# Side-chain swaps in an antibody Fv against an AlpA family regulator

The target is an AlpA family transcriptional regulator from Actinomycetes, possibly a single domain of it: MSEFGEFVGGAEIGRLFGISRQRVYQLTSRADFPEPVAQLAMGNVWRTEDVRGWARNHGRAMPGDDPV

The starting binder is an antibody Fv: VH: EVQLVQSGGDLVQPGGSLRLSCAVSGFTVSSYVMTWVRQAPGRGLEWVSLINYDGNTYYADSVKGRFTISRDNSKNTLYLQMNSLRVEDTAVYYCARLALYFGGGGGLAYWGQGTLVTVSS VL: DIQMTQSPSALSASVGDRVTITCQASQDIDTELNWYQQKPGKAPKLLIYDASKLHTGVPSRFSGGGSGTDFTFTISSLQPEDIATYYCHQTWDYPYTFGQGTKVELK

Modelled complex:
């Protein structure tokens, strides 16, 4: 598995969590999901570590976590 | 081995206070979401409180303002401080840890043994 | 608050029967739904997470499905050790509510 960089977009979040584009949209629209650090014509950009913090709050492992 | 060992259950009068403890081993209490769930005699499960990885806390409306969830990293222990207890708070209280999974959001995979709190006038 | 409604509240079945329990959420919760088994005097035991995924060590006769508001939990061939109460549980929004439970008994 390739290392993810400092930033992720919607497509990267889908691969991280193993979910569809529709589910990425639903999750990233939640009130408690991190604010994006940039909003581009091609989509939002988030800081990877912000997404990791959120994932831990929701029982979701990411590369580098110790699951279960 | 992950273990959650509970203590602090008692018989108390309405208006009283009690602190429940959940001593954990096999993981660091501050590294995972921790939850309190209760079950009144003969009744179903009721979510009570949660402390997130980042330290933010959340409560069911029925206990908000009366109960406080906290953790002490030096003792690797989760607490529930219960004040202004009512008869309807009578239940078995469980502590539980949220699991982390690749590919999906986890549920409460690890539970304490439960401790009985009885509030009786 | 998100209300979780289980059906039926109780059922009786024979060993080997297929058992199905349903859970309905009062709003769309995507797949943020878990299933637990609880026996008298014991803590709940996680069986299914994220609507359909089997927790480690859980027998394959247990399964879950659905998304949005309508969810199912199935025991493909009931065993004597499966006699318990089963709960669904949503983790979409606080408070993380449980269904009322479904008591499964031997016929």
């Amino acid at each position: 598995m390739s290392e993810f960089g400092e930033f992720v977009g919607g497509a990267e979040i889908g691969r991280l969590f193993g979910i569809s584009r529709q589910r990425v949209y639903q999750l990233t629209s939640r009130a408690d999901f991190p604010e994006p650090v940039a909003q581009l014509a091609m989509g939002n950009v988030w800081r990877t570590e912000d997404v990791r913090g959120w994932a831990r709050n929701h029982g979701r492992a990411m590369p580098g976590d110790d699951p279960v | 081995e992950v273990q959650l060992v509970q203590s602090g259950g008692d018989l108390v009068q309405p208006g009283g206070s009690l602190r429940l403890s959940c001593a954990v081993s096999g993981f660091t209490v501050s590294s995972y979401v921790m939850t309190w769930v209760r079950q009144a005699p003969g009744r179903g499960l009721e979510w009570v409180s949660l402390i997130n990885y980042d330290g933010n806390t959340y409560y069911a409306d029925s206990v908000k303002g009366r109960f406080t969830i906290s953790r002490d990293n030096s003792k690797n222990t989760l607490y529930l401080q219960m004040n202004s207890l009512r008869v309807e708070d009578t239940a078995v209280y469980y502590c539980a840890r949220l699991a982390l999974y690749f590919g999906g959001g986890g549920g409460l995979a690890y539970w304490g043994q439960g401790t009985l709190v009885t509030v009786s006038s | 608050d998100i209300q979780m409604t289980q059906s039926p509240s109780a059922l009786s079945a024979s060993v080997g029967d297929r058992v199905t329990i349903t859970c309905q959420a009062s709003q769309d919760i995507d797949t943020e739904l878990n299933w637990y088994q609880q026996k008298p005097g014991k803590a709940p035991k996680l069986l299914i997470y994220d609507a359909s995924k089997l927790h480690t060590g859980v027998p394959s006769r247990f399964s879950g499905g659905g998304s949005g508001t309508d969810f199912t939990f199935t025991i493909s061939s009931l065993q004597p050790e499966d006699i318990a109460t089963y709960y669904c549980h949503q983790t979409w929004d606080y408070p993380y509510t449980f269904g009322q439970g479904t008591k499964v008994e031997l016929k």

The starting heavy chain meets the target at a helix carrying R56, N57 and H58, and along the tail from G59 to V68. The light chain faces R23, L27, R30 and R60, an arginine-rich surface.

Structures and binding effects are model predictions, so experiments could show something different. Numbering is sequential along each chain. Binder residues are marked heavy or light, and unmarked residues belong to the target. Each mutant is compared with the parent, the best design so far.

## 1. Heavy L98M and Y110I

The heavy chain changes from L to M at position 98, which packs against H58 and G59, and from Y to I at 110, which touches V68.

Predicted binding is essentially unchanged, and the parent stays. Heavy M98 keeps both partners, while heavy I110 loses V68, suggesting that this contact is dispensable here.

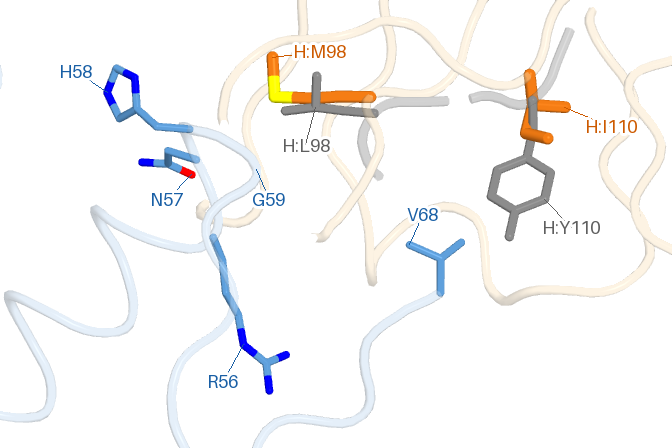
Heavy L98M and Y110I near H58, G59 and V68, with old side chains gray, new ones orange and target residues blue. Throughout, dashed lines are the polar contacts of just the one model drawn; the text counts only contacts that most of the models share.

## 2. Heavy S31D and N52D

The heavy swaps are S to D at position 31, which has no steady contact, and N to D at 52, which rests against N57.

Predicted affinity increases, and this mutant becomes the parent. Heavy D31 forms a backbone hydrogen bond to R56, heavy D52 keeps N57, and heavy G103 gains a backbone bond with F17. Added negative charge may suit this basic site, though neither swap is isolated.

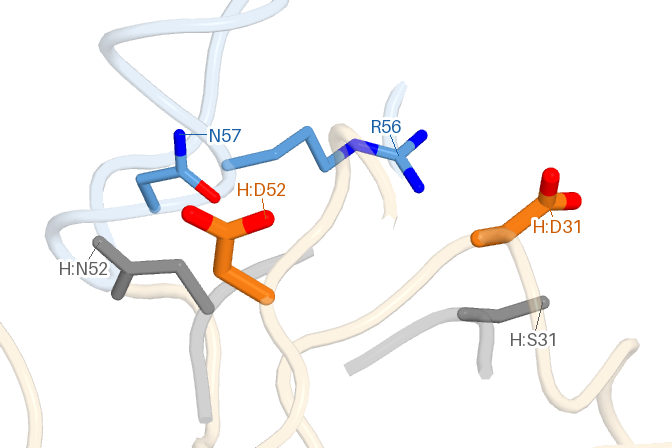
Heavy N52D and S31D beside R56 and N57.

## 3. Heavy G104D and Y110F

Heavy G, grazing G59 and R60, becomes D at position 104. Heavy Y, against V68, becomes F at 110.

Predicted binding is greatly reduced. Heavy F110 keeps V68, but heavy D104 forms no salt bridge, and heavy L100 loses R60 and D65. The CDR-H3 loop may need glycine's flexibility at 104.

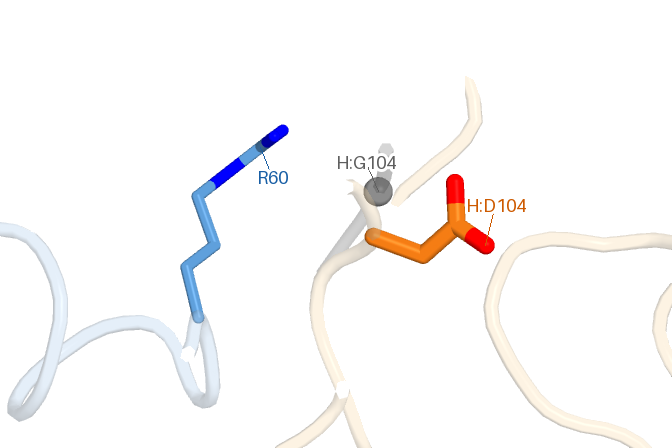
Heavy G104D beside R60.

## 4. Heavy Y101L and G104Q

This mutant swaps heavy Y to L at position 101, which touches V68 and bonds backbone to backbone with G59 and A61. It also swaps heavy G to Q at 104, near G59 and R60.

Predicted affinity decreases sharply. Heavy L101 keeps the backbone bonds but loses V68. Heavy G103 trades its F17 bond for one to R60, again suggesting a loop disturbed by a side chain at 104.

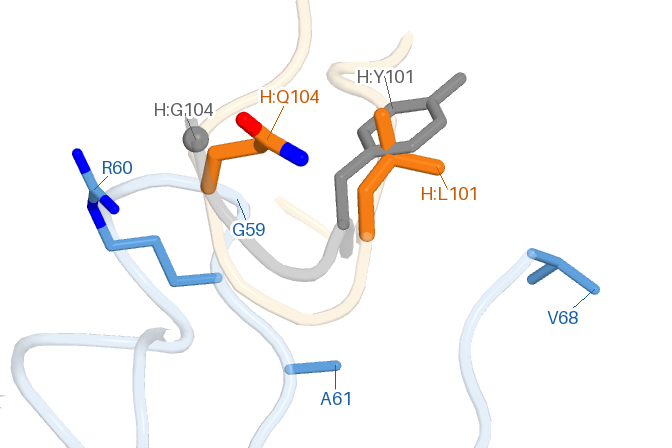
Heavy Y101L and G104Q with G59, R60, A61 and V68.

## 5. Heavy D52V and Y110R

On the heavy chain, D changes to V at position 52, against N57, and Y to R at 110, against V68.

Predicted binding is much reduced, and the complex cannot be placed reliably. Valine may be a poor neighbor for polar N57, or the added positive charge may be unwelcome.

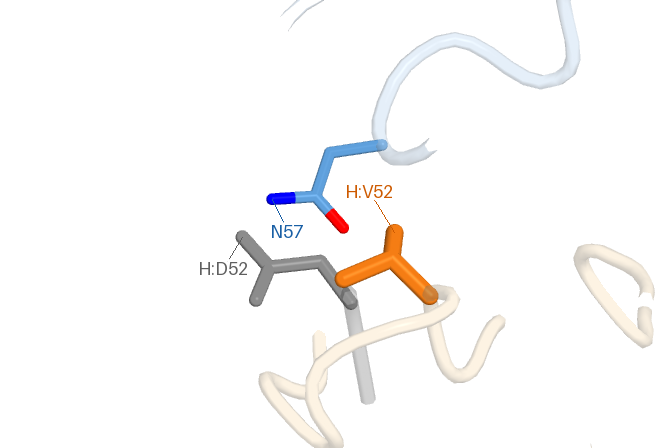
Heavy D52V beside N57.

## 6. Heavy G105S and light W92F

Heavy G to S at position 105 alters a residue that brushes H58, G59 and R60. Light W to F at 92 alters a ring lying against R30.

Predicted binding is improved, and both swaps carry forward. Heavy S105 hydrogen-bonds to the H58 backbone, and light F92 keeps R30. Light E32 gains a bond to H58, and light Y96 one to the N57 backbone. This richer polar network around the helix end plausibly accounts for the gain.

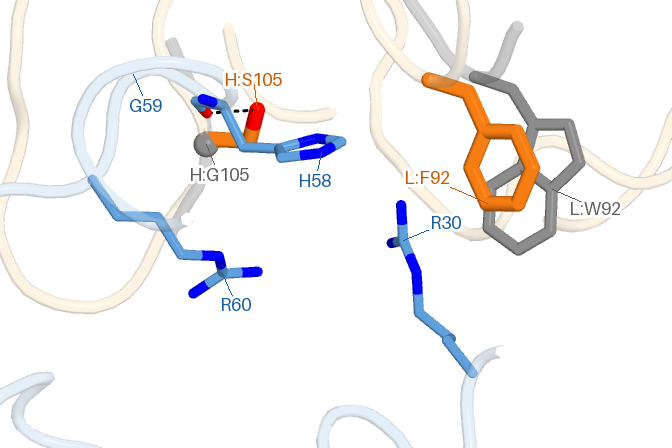
Heavy G105S and light W92F with R30, H58, G59 and R60.

## 7. Heavy D31R and light E32H

Heavy D, backbone-bonded to R56, becomes R at position 31. Light E, which pairs with R30 and hydrogen-bonds to H58, becomes H at 32.

Predicted affinity decreases. Heavy R31 keeps the backbone bond but puts positive charge beside R56, while light H32 loses both interactions. Each swap probably worsens the charge match.

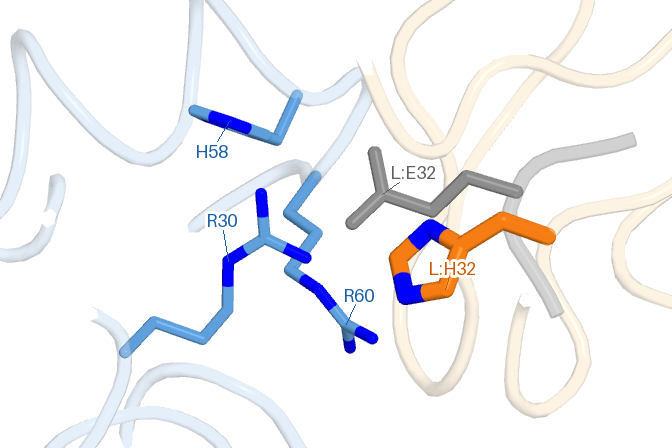
Light E32H with R30, H58 and R60.

## 8. Heavy Y32M and light D30S

The swaps are heavy Y to M at position 32, which skims R56, and light D to S at 30, which forms a salt bridge with R23.

The mutant has reduced predicted binding. Heavy M32 makes no lasting contact, and light S30 hardly reaches R23. The missing salt bridge is the likelier cause.

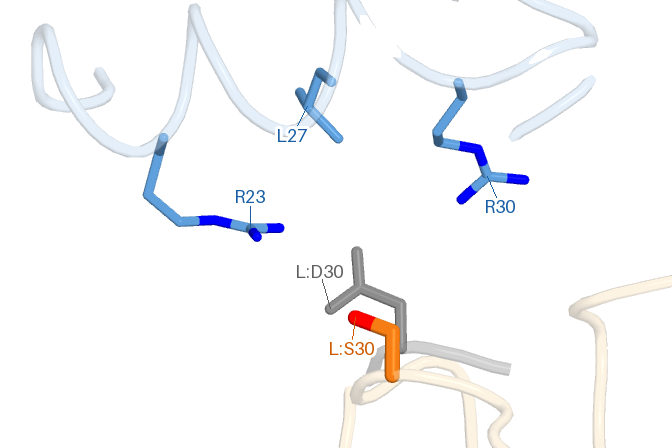
Light D30S with R23, L27 and R30.

## 9. Heavy D31E and Y53H

Heavy D, bonded to R56, changes to E at position 31. Heavy Y changes to H at 53, where it covers G53 and R56 and makes a backbone bond to N57.

Predicted affinity decreases steeply, with no dependable binding arrangement. Charge is preserved at 31, so side-chain length or the smaller ring at 53 may matter, but no contacts are available to decide.

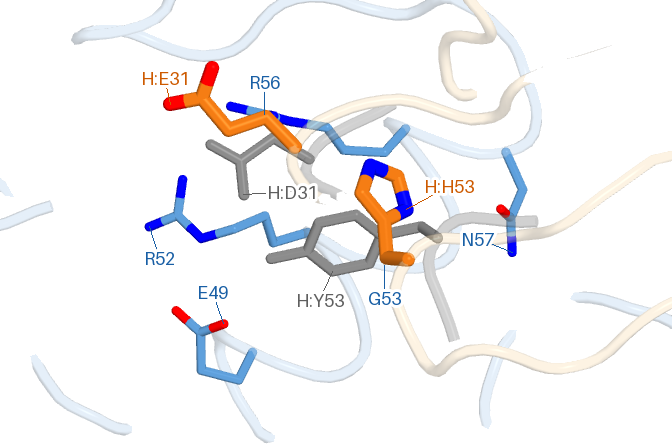
Heavy Y53H and D31E, overlaid on the parent's pose, near G53, R56 and N57.

## 10. Heavy Y53S and light F92D

Two rings are replaced: heavy Y to S at position 53, over G53 and R56, and light F to D at 92, against R30.

Predicted binding is reduced. Heavy S53 hydrogen-bonds to N57 and light D92 forms a salt bridge with R30, but both rings' packing disappears, as do the bonds from heavy D31 to R56 and light E32 to H58. The new polar contacts apparently cannot compensate.

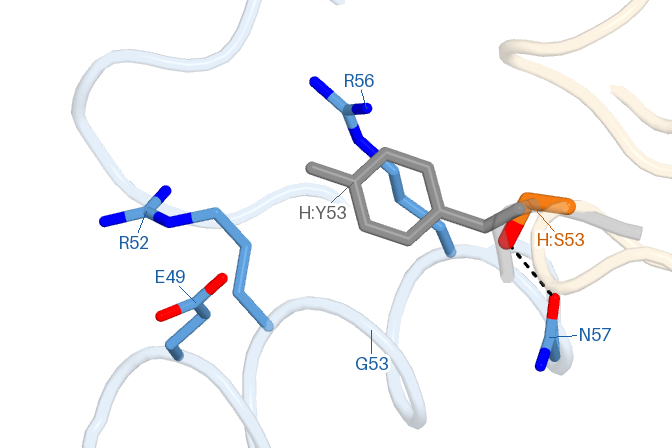
Heavy Y53S near G53, R56 and N57.

## 11. Heavy D52E and Y110W

Heavy D, against N57, becomes E at position 52, and heavy Y, against V68, becomes W at 110.

Predicted affinity decreases. Both larger residues keep their partners, but heavy D54 loses its hydrogen bond to N57. The longer acid may crowd that neighbor.

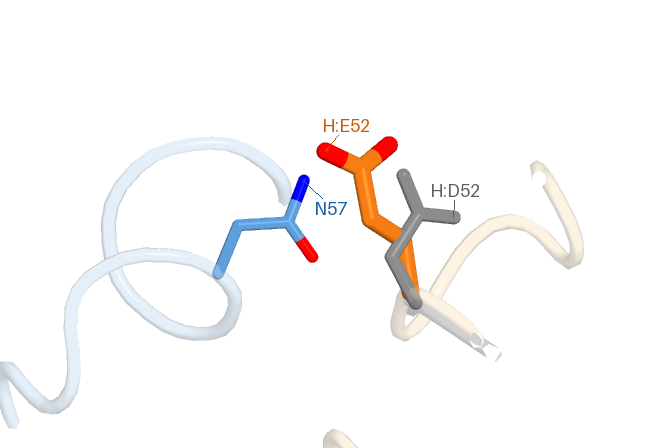
Heavy D52E beside N57.

## 12. Heavy L100M and light F92E

Heavy L changes to M at position 100, nestled among R56, G59, R60, A61 and D65 and backbone-bonded to V68. Light F, against R30, changes to E at 92.

Predicted binding is strongly reduced. Heavy M100 loses R60. Light E92 pairs with R30, while light E32 leaves R30 and H58 for R60, and heavy D31 loses its R56 bond. As in mutant 10, an acid at light 92 seems to unsettle existing bonds.

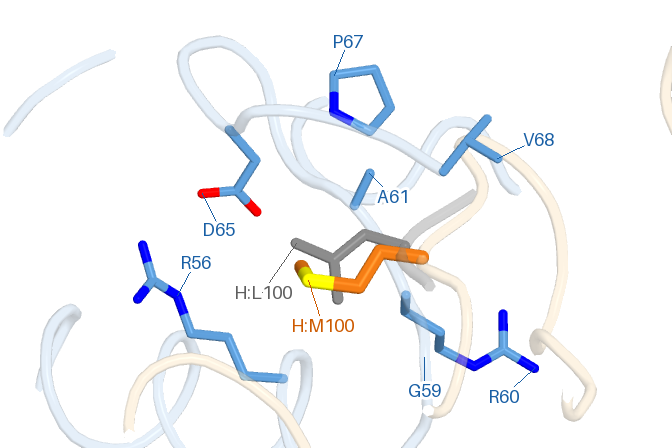
Heavy L100M with R56, G59, R60, A61, D65 and V68.

## 13. Heavy V33Y and D52N

Both heavy swaps border N57: V to Y at position 33 and D to N at 52.

Predicted affinity decreases greatly, and the modelled placement becomes uncertain. Since the starting design accommodates heavy N52, crowding by the bulky tyrosine is the more plausible cause.

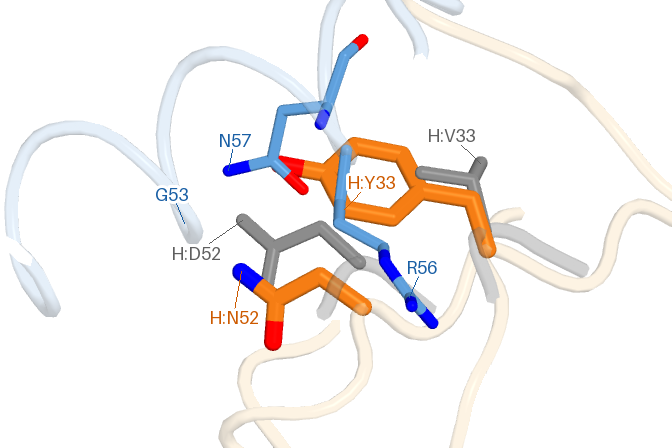
Heavy V33Y and D52N, overlaid on the parent's pose, near G53, R56 and N57.

## 14. Heavy G106P and light Y94D

Heavy G, backbone-bonded to G59, becomes P at position 106. Light Y, which grazes N57, becomes D at 94.

Predicted binding is severely reduced, and no trustworthy complex emerges. Proline restricts the backbone and lacks an amide hydrogen, so it may disrupt the pairing with G59, though the light swap could contribute.

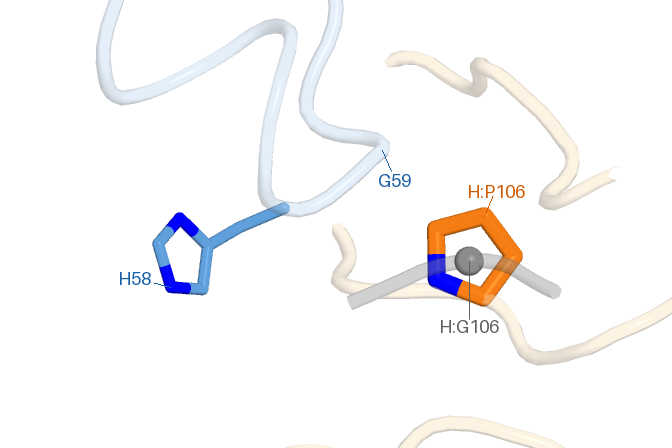
Heavy G106P beside H58 and G59.

## 15. Heavy F102R and light Y96W

The swaps are heavy F to R at position 102, against A61 and P63, and light Y to W at 96, hydrogen-bonded to the N57 backbone.

Predicted affinity increases, making this the new parent. Heavy R102 keeps A61 and hydrogen-bonds to the backbones of R15 and L16. Light W96 has no steady contact, while heavy G106 gains a backbone bond with H58. The arginine probably caps exposed carbonyls at a helix end, where positive charge is welcome.

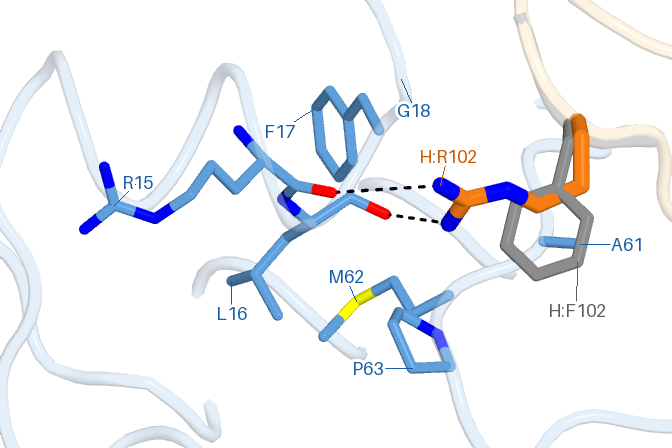
Heavy F102R near R15, L16, A61 and P63.

## 16. Heavy V29I and A99G

Heavy V, without steady target contact, changes to I at position 29. Heavy A, brushing G59 and V68, changes to G at 99.

Predicted binding is about unchanged, so the parent is retained. Both positions remain peripheral, which may explain the tolerance, and heavy R102 adds a bond to the A61 backbone.

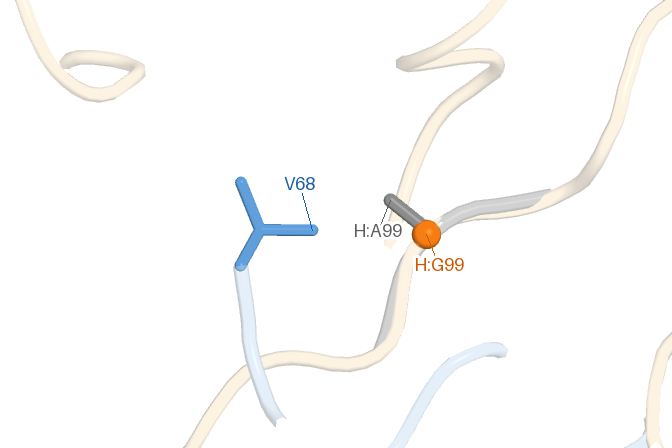
Heavy A99G beside V68.

## 17. Heavy R102G and light F92I

Heavy R, which bonds to R15 and L16 and touches A61, becomes G at position 102. Light F, against R30, becomes I at 92.

Predicted binding is reduced. Heavy G102 loses both bonds and only skims A61. Light I92 keeps R30, but light E32 now lies near the like-charged target D32. The result supports a role for the arginine without isolating it.

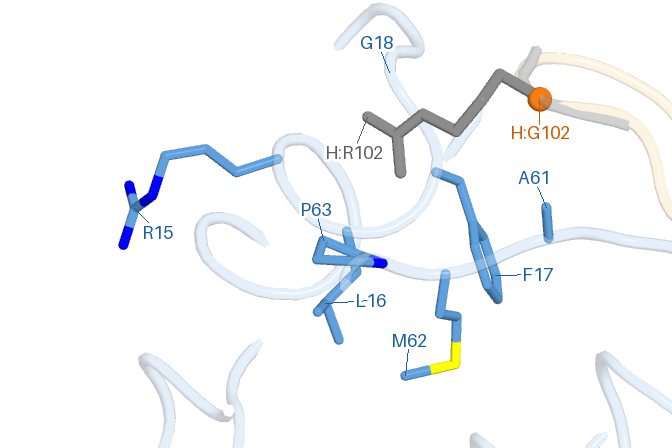
Heavy R102G near R15, L16 and A61.

## The final design and what the target favors

The best design is mutant 15: VH: EVQLVQSGGDLVQPGGSLRLSCAVSGFTVSDYVMTWVRQAPGRGLEWVSLIDYDGNTYYADSVKGRFTISRDNSKNTLYLQMNSLRVEDTAVYYCARLALYRGGSGGLAYWGQGTLVTVSS VL: DIQMTQSPSALSASVGDRVTITCQASQDIDTELNWYQQKPGKAPKLLIYDASKLHTGVPSRFSGGGSGTDFTFTISSLQPEDIATYYCHQTFDYPWTFGQGTKVELK

It carries heavy S31D, N52D, F102R and G105S with light W92F and Y96W. Its modelled interface is confident, and predicted binding is greatly improved over the start.

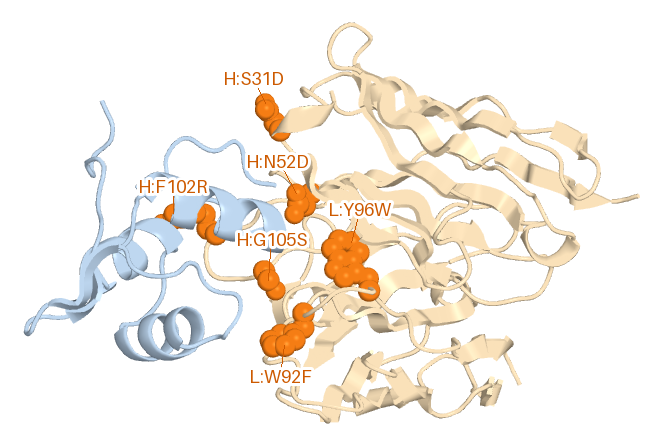
The final complex, with the target pale blue, the binder pale orange and side chains that differ from the start as orange spheres.

The predictions favor a CDR-H3 that pairs with the target's backbone through heavy L100, Y101, G103 and G106. Leucine at heavy 100 packs into the tail, glycine appears preferable at heavy 104, and serine suits heavy 105. Arginine at heavy 102 reaches the backbone of R15 and L16.

Around R56 and N57, they favor short acids at heavy 31 and 52, compact valine at heavy 33 and tyrosine at heavy 53. Facing R23 and R30, they favor acids at light 30 and 32, with phenylalanine at light 92.

Because every mutant pairs two swaps, these preferences remain inferences. The predictions argue against bulk beside N57, proline at heavy 106, positive charge beside R56, and trading the ring at light 92 for another acid.